The target is the B5 domain of the phenylalanine-tRNA ligase beta subunit from Bifidobacterium longum: PRAKAIHFKASEVARVAGLDVDINRISDILTDIGCTVAGGGNGEFAVTAPSWRPDLNEPCDLVEEIARLVGYDQIPI

The starting design is an 87-residue minibinder: MSNEEILALLKIKLKMARKDYRKILKELKKTEKALKKAKKSGASKAEIADLKEDIRRQKRYLRYLMKIIKRLEKAIKIVEKKIKAES

The two are predicted to dock like this:
Amino acid sequence: PRAKAIHFKASEVARVAGLDVDINRISDILTDIGCTVAGGGNGEFAVTAPSWRPDLNEPCDLVEEIARLVGYDQIPI
Amino acid sequence: MSNEEILALLKIKLKMARKDYRKILKELKKTEKALKKAKKSGASKAEIADLKEDIRRQKRYLRYLMKIIKRLEKAIKIVEKKIKAES
């Protein structure tokens, strides 16, 4: 394995960013940015960052990415 | 929010999405060069497979970002028309 898995709870998105994002959307976002995502059915994920993302090391890093991509979906019209 | 405020926000999001796209495109070009070099140097099957997987994931993210960029461009045009209609 190239990188350690980040153990990540879906509840961290609400706690840290104040966003209510469903489990499937979280998984899709993390997959889209290049992560390997395991689990998630119970709201607990094992997430491995891709090699070109050495900045993704902790759950808060993942929350930031999720918030950013959710923000792209929020077009106020 | 006023239409002018919405437009400013959309333009900021577009700039951010375009910046993300350029970063990943740069990473893709680096990974493609690394793959070519690895093949020439006789790197292991595992190393070659890892590089190919990186490329696949980078291309997936670029496709996603292009979709976002296109949506933002459309939204900006819509809001610009609303502002023009208000004048």
């Amino acid at each position: 394995p190239r990188a350690k898995a980040i153990h990540f709870k879906a509840s961290e998105v609400a706690r840290v960013a104040g966003l209510d994002v469903d489990i499937n959307r979280i998984s899709d976002i993390l997959t889209d940015i290049g992560c390997t995502v395991a689990g998630g059915g119970n709201g607990e994920f094992a997430v491995t960052a891709p090699s070109w993302r050495p900045d993704l090391n902790e759950p808060c890093d993942l929350v930031e990415e999720i918030a950013r991509l959710v923000g792209y979906d929020q077009i106020p019209i | 929010m006023s239409n002018e405020e919405i437009l400013a926000l959309l333009k900021i999001k577009l700039k951010m999405a375009r910046k993300d796209y350029r970063k990943i495109l740069k990473e893709l070009k680096k990974t493609e060069k690394a793959l070519k070099k690895a093949k020439k140097s006789g790197a292991s099957k595992a190393e070659i497979a890892d590089l190919k997987e990186d490329i696949r994931r980078q291309k997936r993210y670029l496709r996603y970002l292009m979709k976002i960029i296109k949506r933002l461009e459309k939204a900006i045009k819509i809001v610009e028309k609303k502002i023009k209609a208000e004048s």

The site runs from the target's loop residues Ser51 and Trp52, past its Asp32, Ile33 and Gly34, to its helical Arg68, Leu69, Tyr72 and Asp73 and a nonpolar loop of Ile75, Pro76 and Ile77. The binder lays two helices along this surface. Below, target residues are always identified as such, and all others belong to the binder. Every structure and outcome here is a computed prediction, with no measured affinity behind it.

## Trial 1: positions 24 and 60

With glutamine in place of Ile24 and lysine in place of Arg60, the design greatly underperforms the start in silico. Position 24, on the first helix, stays peripheral. On the second, Arg60 forms a salt bridge with target Asp32, which lysine only grazes. That loss may matter, but the two substitutions cannot be separated.

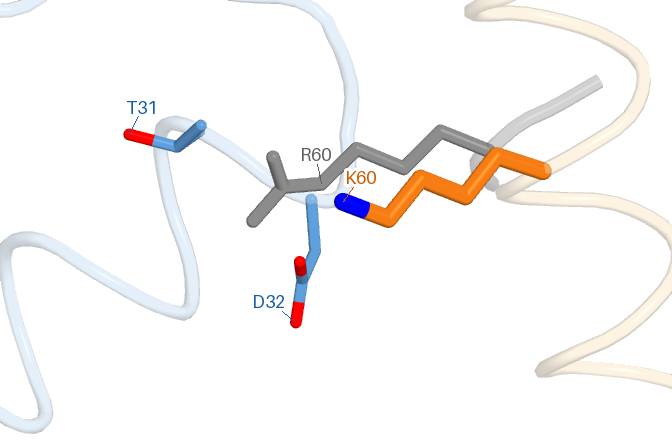
Lysine (orange) in place of Arg60 (gray), with target Thr31 and Asp32 (blue). In every panel, a dashed line is a polar contact in that particular model; the text counts only contacts that most of the models share.

## Trial 2: positions 50 and 71

Glutamate in place of Asp50 and glycine in place of Arg71 leave performance level in silico, so the start remains the running best. Position 50 hardly reaches the target. Glycine gives up a salt bridge to target Asp73 and packing against target Ile75, suggesting that these contacts are dispensable here.

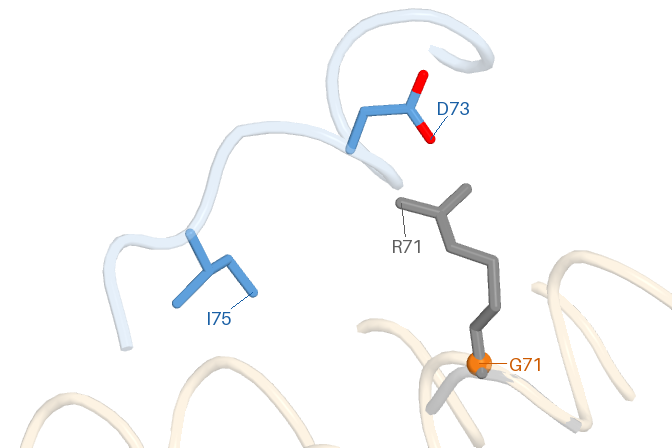
Glycine in place of Arg71, with target Asp73 and Ile75.

## Trial 3: positions 20 and 64

Leucine in place of Asp20, with phenylalanine in place of Tyr64, matches the running best in silico and is not kept. Leucine trades a salt bridge to target Arg68 and a hydrogen bond to target Tyr72 for packing against that arginine. Phenylalanine still meets target Leu69 and adds target Asp32, so new packing may offset lost polar contacts.

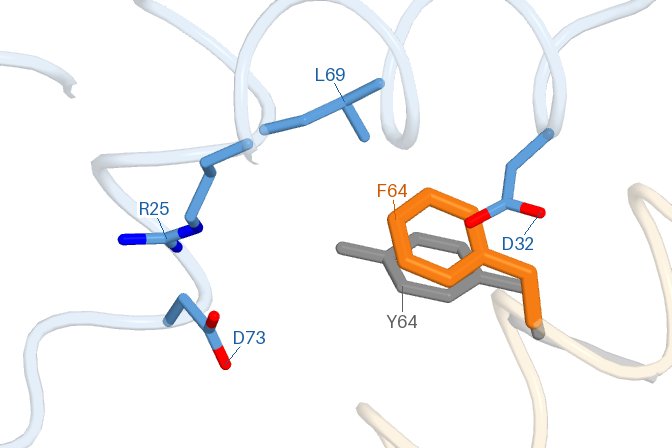
Phenylalanine in place of Tyr64, with target Arg25, Asp32, Leu69 and Asp73.

## Trial 4: positions 57 and 60

Lysine in place of Arg57 and histidine in place of Arg60 make little difference in silico and are set aside. Like arginine, Lys57 hydrogen-bonds to the target's Gly34 backbone and Thr36 while lying against its Trp52. Histidine exchanges the salt bridge to target Asp32 for a hydrogen bond and packing.

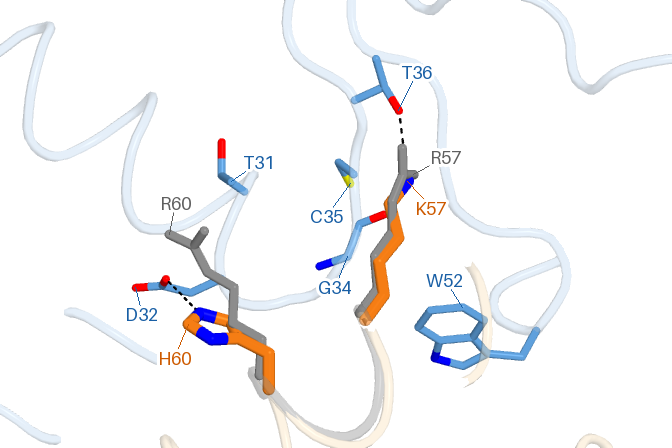
Lysine in place of Arg57 and histidine in place of Arg60, with target Asp32, Gly34, Thr36 and Trp52.

## Trial 5: positions 57 and 61

Given tyrosine in place of Arg57 and histidine in place of Tyr61, the design underperforms by a wide margin in silico. Tyr57 still rests on the target's Gly34 and Trp52 but loses the hydrogen bonds to its Gly34 and Thr36. His61 keeps only target Ile33, offering a polar ring to a nonpolar partner. Either change could be costly.

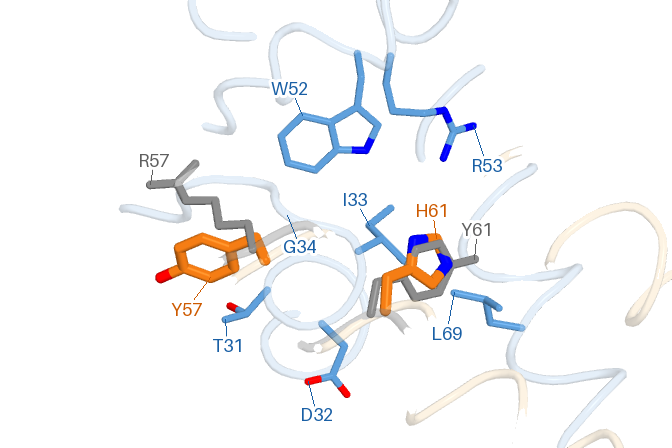
Tyrosine in place of Arg57 and histidine in place of Tyr61, with target Asp32, Ile33, Gly34 and Trp52.

## Trial 6: positions 6 and 57

Histidine in place of Ile6, paired with tyrosine in place of Arg57, severely underperforms in silico. Position 6 loses target Pro76, Tyr57 makes none of arginine's hydrogen bonds, and the binder shifts. Tyr57 is now common to two large setbacks, which casts suspicion on it without isolating it.

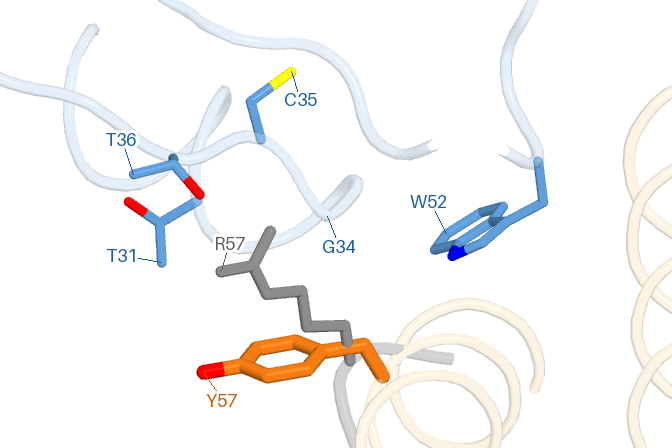
Tyrosine in place of Arg57, with target Thr31, Gly34, Thr36 and Trp52.

## Trial 7: positions 61 and 68

With leucine in place of Tyr61 and lysine in place of Ile68, the design outperforms the start in silico and becomes the running best. Leucine lets go of target Asp32 but keeps target Ile33, a natural aliphatic partner. Lysine preserves packing against target Tyr72, while its charged tip adds a salt bridge to target Asp73. Both second-helix changes plausibly help.

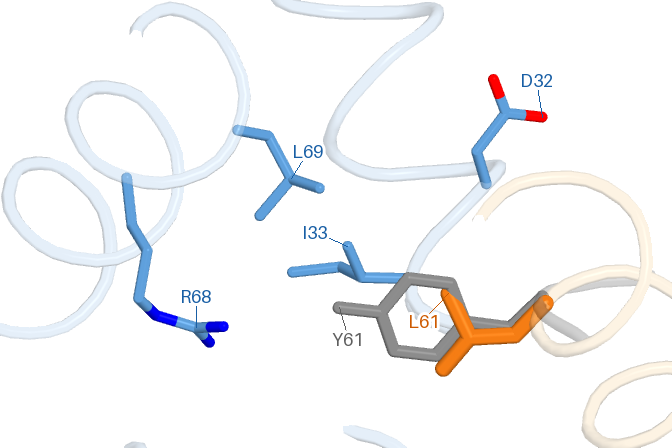
Leucine in place of Tyr61, with target Asp32, Ile33, Arg68 and Leu69.

## Trial 8: positions 64 and 75

Phenylalanine in place of Tyr64, together with lysine in place of Ala75, underperforms the running best in silico. Phenylalanine keeps tyrosine's partners, and lysine reaches the target's Ile75 backbone and Ile77. However, Ile6 loses target Pro76, and Lys13 its hydrogen bond to target Gly71. The local gain may come at the first helix's expense.

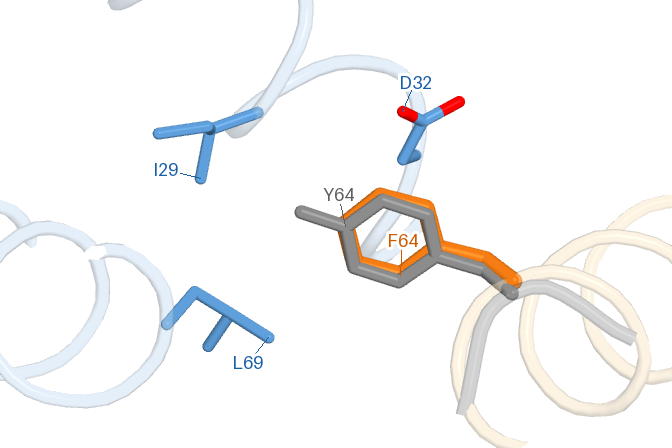
Phenylalanine in place of Tyr64, with target Ile29, Asp32 and Leu69.

## Trial 9: positions 15 and 60

Arginine in place of Lys15 and histidine in place of Arg60 outperform the running best in silico, and both carry forward. Position 15 has no lasting target contact before or after. Histidine again replaces the salt bridge to target Asp32 with a hydrogen bond and packing. It seems the likelier contributor, although the pair containing it in trial 4 brings no gain.

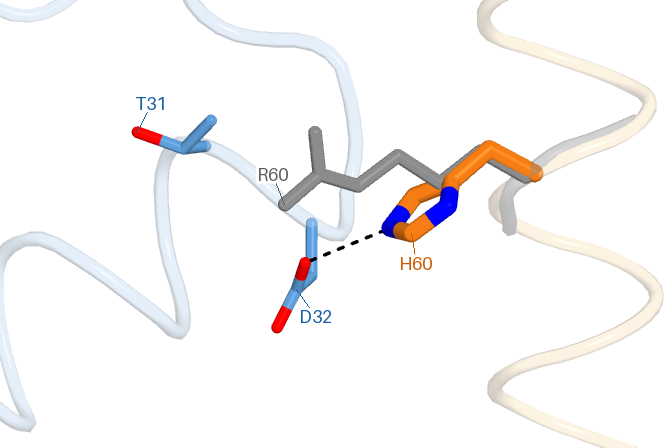
Histidine in place of Arg60, with target Thr31 and Asp32.

## Trial 10: positions 47 and 64

The design with arginine in place of Glu47 and valine in place of Tyr64 outperforms in silico and takes over as the running best. Neither residue at 47 steadily engages the target. The smaller valine keeps target Asp32 but loses target Leu69. These contacts do not explain the improvement.

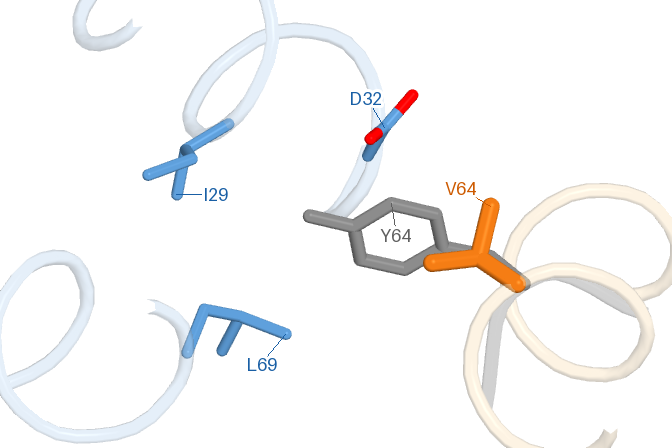
Valine in place of Tyr64, with target Ile29, Asp32 and Leu69.

## Trial 11: positions 17 and 60

Tyrosine in place of Ala17, with lysine in place of His60, underperforms heavily in silico. Alanine sits against target Tyr72, whereas tyrosine hydrogen-bonds to target Asp73 in a shifted pose, perhaps because its ring cannot fit the original space. Lysine loses hold of target Asp32, echoing trial 1.

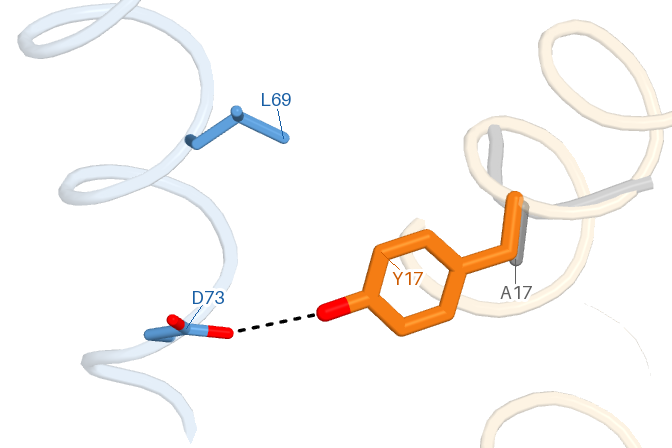
Tyrosine in place of Ala17, with the old binder laid onto the new pose, beside target Leu69 and Asp73.

## Trial 12: positions 13 and 54

Histidine in place of Lys13 and asparagine in place of Asp54 perform on a par with the running best in silico and are not retained. Histidine swaps a hydrogen bond to the target's Gly71 backbone for packing against its Gly71 and Tyr72. Asparagine keeps aspartate's contacts with target Ser51 and Trp52, so these apparently need no charge.

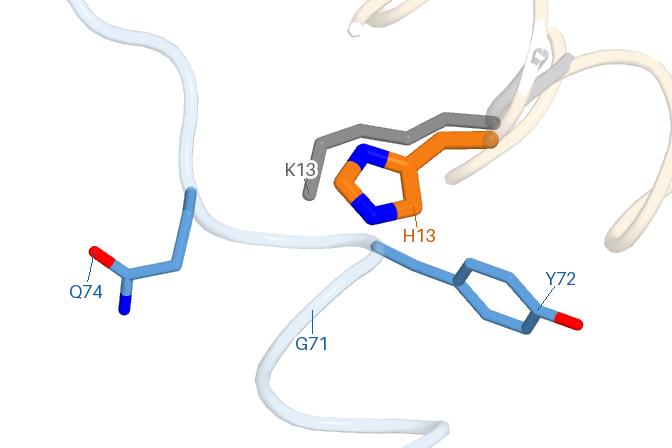
Histidine in place of Lys13, with target Gly71, Tyr72 and Gln74.

## Trial 13: positions 16 and 54

Little changes in silico with leucine in place of Met16 and isoleucine in place of Asp54, and the running best stands. Leucine preserves the packing and backbone hydrogen bond with target Tyr72. Isoleucine stays against target Trp52 but drops the hydrogen bond to target Ser51. That bond may be minor, or offset by Asp20 regaining its salt bridge to target Arg68.

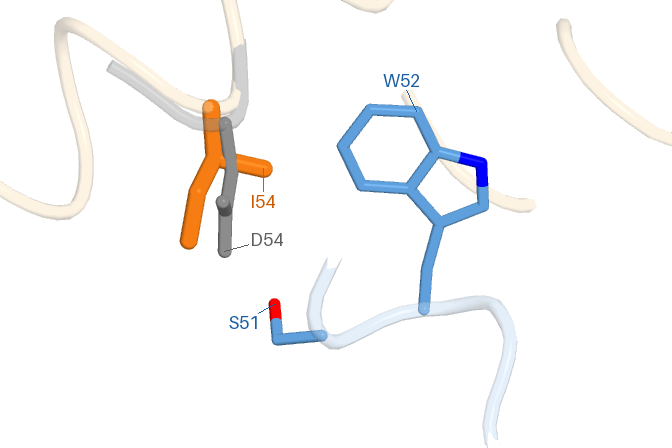
Isoleucine in place of Asp54, with target Ser51 and Trp52.

## Trial 14: positions 57 and 84

Lysine in place of Arg57 and alanine in place of Lys84 roughly tie with the running best in silico and are left behind. Position 84 is off the interface. Lysine loses target Thr36 but keeps the hydrogen bond to target Gly34, hinting that this backbone bond matters more.

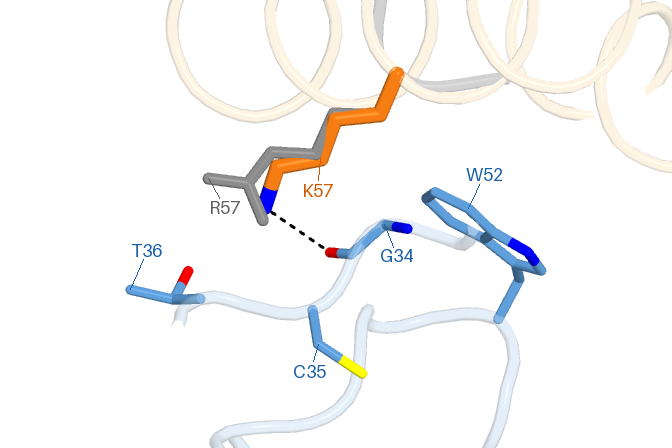
Lysine in place of Arg57, with target Gly34, Cys35, Thr36 and Trp52.

## Trial 15: positions 60 and 71

With arginine in place of His60 and histidine in place of Arg71, performance holds steady in silico, and neither is adopted. Arg60 restores the salt bridge to target Asp32, while His71 loses the one to target Asp73 but still touches target Ile75. Any advantage of histidine at 60 seems to depend on context.

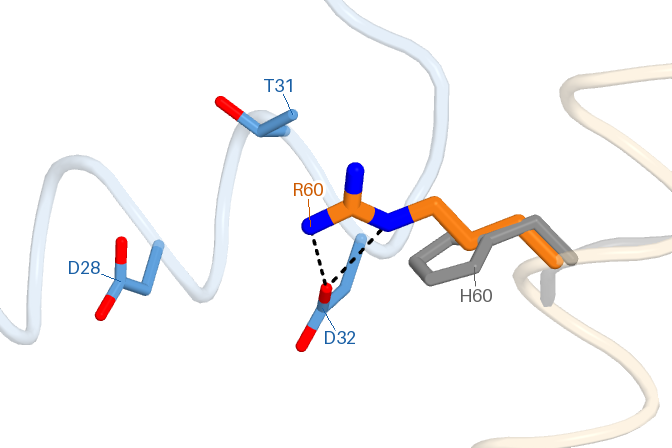
Arginine in place of His60, with target Asp28, Thr31 and Asp32.

## Trial 16: positions 61 and 79

Glutamate in place of Leu61, combined with alanine in place of Val79, drastically underperforms in silico. The binder cannot be placed reliably, so its new contacts are unknown. Leu61 rests on target Ile33, whereas Val79 only brushes target Ile77. A negative charge at that nonpolar contact, near target Asp32, is therefore the more plausible cause.

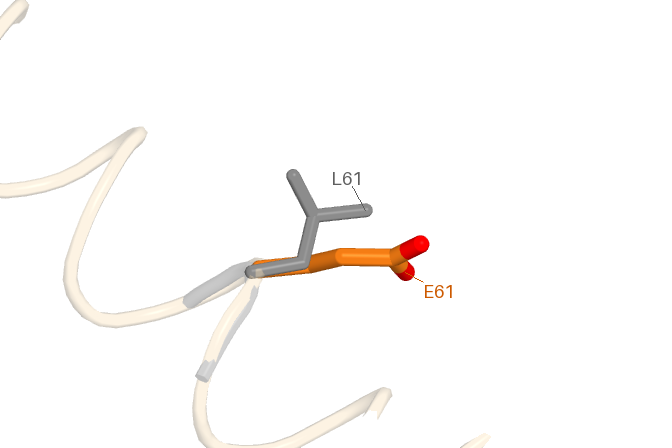
Glutamate in place of Leu61, with the old binder laid onto the new pose and no target residue near enough to draw.

## Trial 17: positions 57 and 68

Lysine in place of Arg57 and isoleucine in place of Lys68 come out about even in silico, leaving the running best unchanged. Lys57 again holds target Gly34. Isoleucine keeps target Tyr72 but gives up target Leu69 and the salt bridge to target Asp73. That bridge looks optional, though a new one between Asp50 and target Arg2 may compensate.

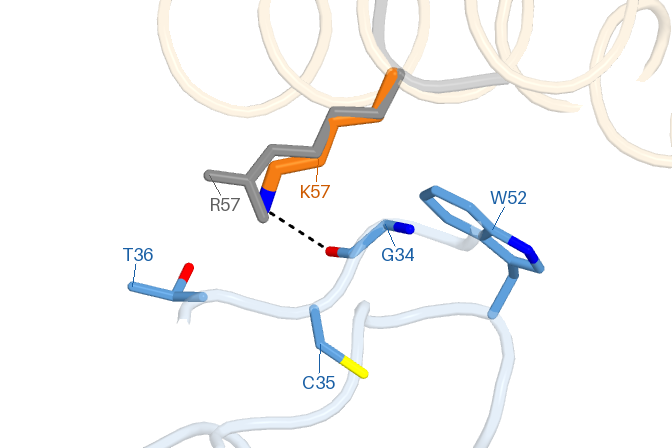
Lysine in place of Arg57, beside target Gly34, Thr36 and Trp52.

## Trial 18: positions 39 and 57

Leucine in place of Lys39, with lysine in place of Arg57, matches the running best in silico without displacing it. Position 39 has no steady target partner either way. Lys57 behaves as in trial 14, supporting the idea that either long, basic side chain serves here.

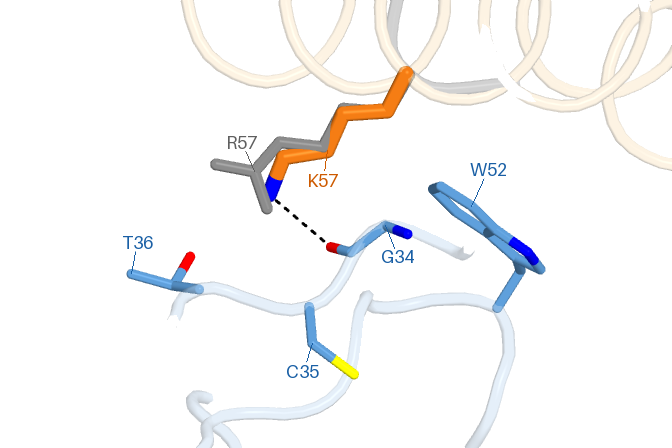
Lysine in place of Arg57, near target Gly34, Cys35, Thr36 and Trp52.

## Trial 19: positions 61 and 64

Tyrosine in place of Leu61 and lysine in place of Val64 bring no clear change in silico and are not kept. Tyrosine covers target Ile33 and Asp32, and lysine takes over valine's packing against that aspartate. Leucine is thus not the only workable residue at 61.

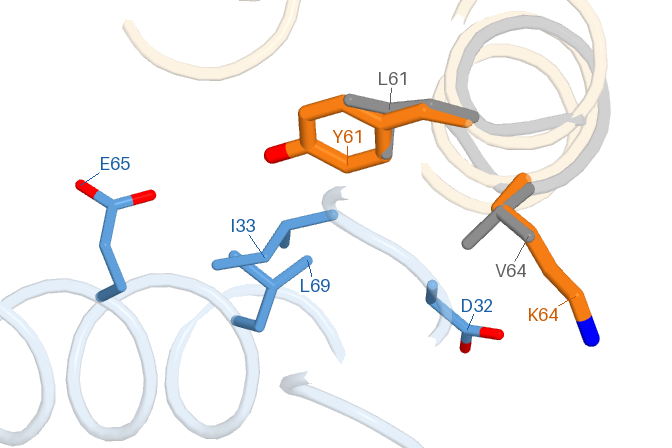
Tyrosine in place of Leu61 and lysine in place of Val64, with target Asp32, Ile33, Glu65 and Leu69.

## The final design

The overall best comes from trial 10 and far outperforms the start in silico, with a confidently predicted interface. It carries Leu61 and Lys68 from trial 7, Arg15 and His60 from trial 9, and Arg47 and Val64 from trial 10.

Its sequence is: MSNEEILALLKIKLRMARKDYRKILKELKKTEKALKKAKKSGASKARIADLKEDIRRQKHLLRVLMKKIKRLEKAIKIVEKKIKAES

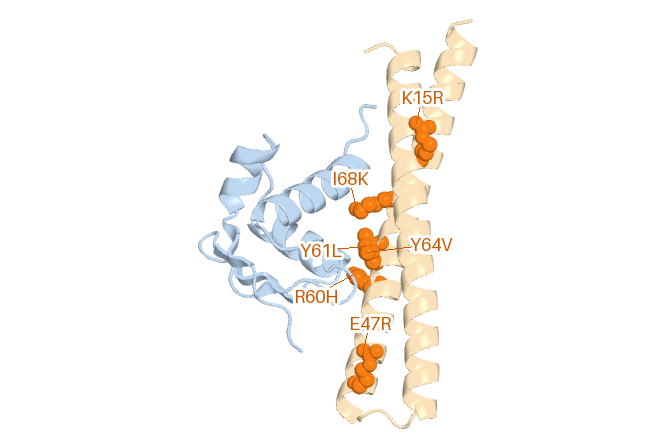
The final complex, with the target pale blue, the binder pale orange and the substituted side chains as orange spheres.

## What this target wants

Because substitutions come in pairs, preferences at single positions are inferences. The predictions favor an interface centered on the second helix. Position 57 suits arginine or lysine, which can lie against target Trp52 and hydrogen-bond to the target's Gly34 backbone. Position 60 suits histidine or arginine to engage target Asp32, and 61 suits leucine or tyrosine to cover target Ile33. Position 64 needs no aromatic ring, and lysine or isoleucine at 68 can pack against target Tyr72.

Around this center, the best model keeps small Ala17 against target Tyr72, and nonpolar Ile6, Leu10, Leu72, Ala75 and Ile78 along the target's loop from Ile75 to Ile77. Positions 13, 20, 54 and 71 tolerate losing individual polar contacts.

The predictions disfavor designs with tyrosine at 17 or 57, lysine at 60, or histidine or glutamate at 61, and, less strongly, the pairing of Phe64 with Lys75.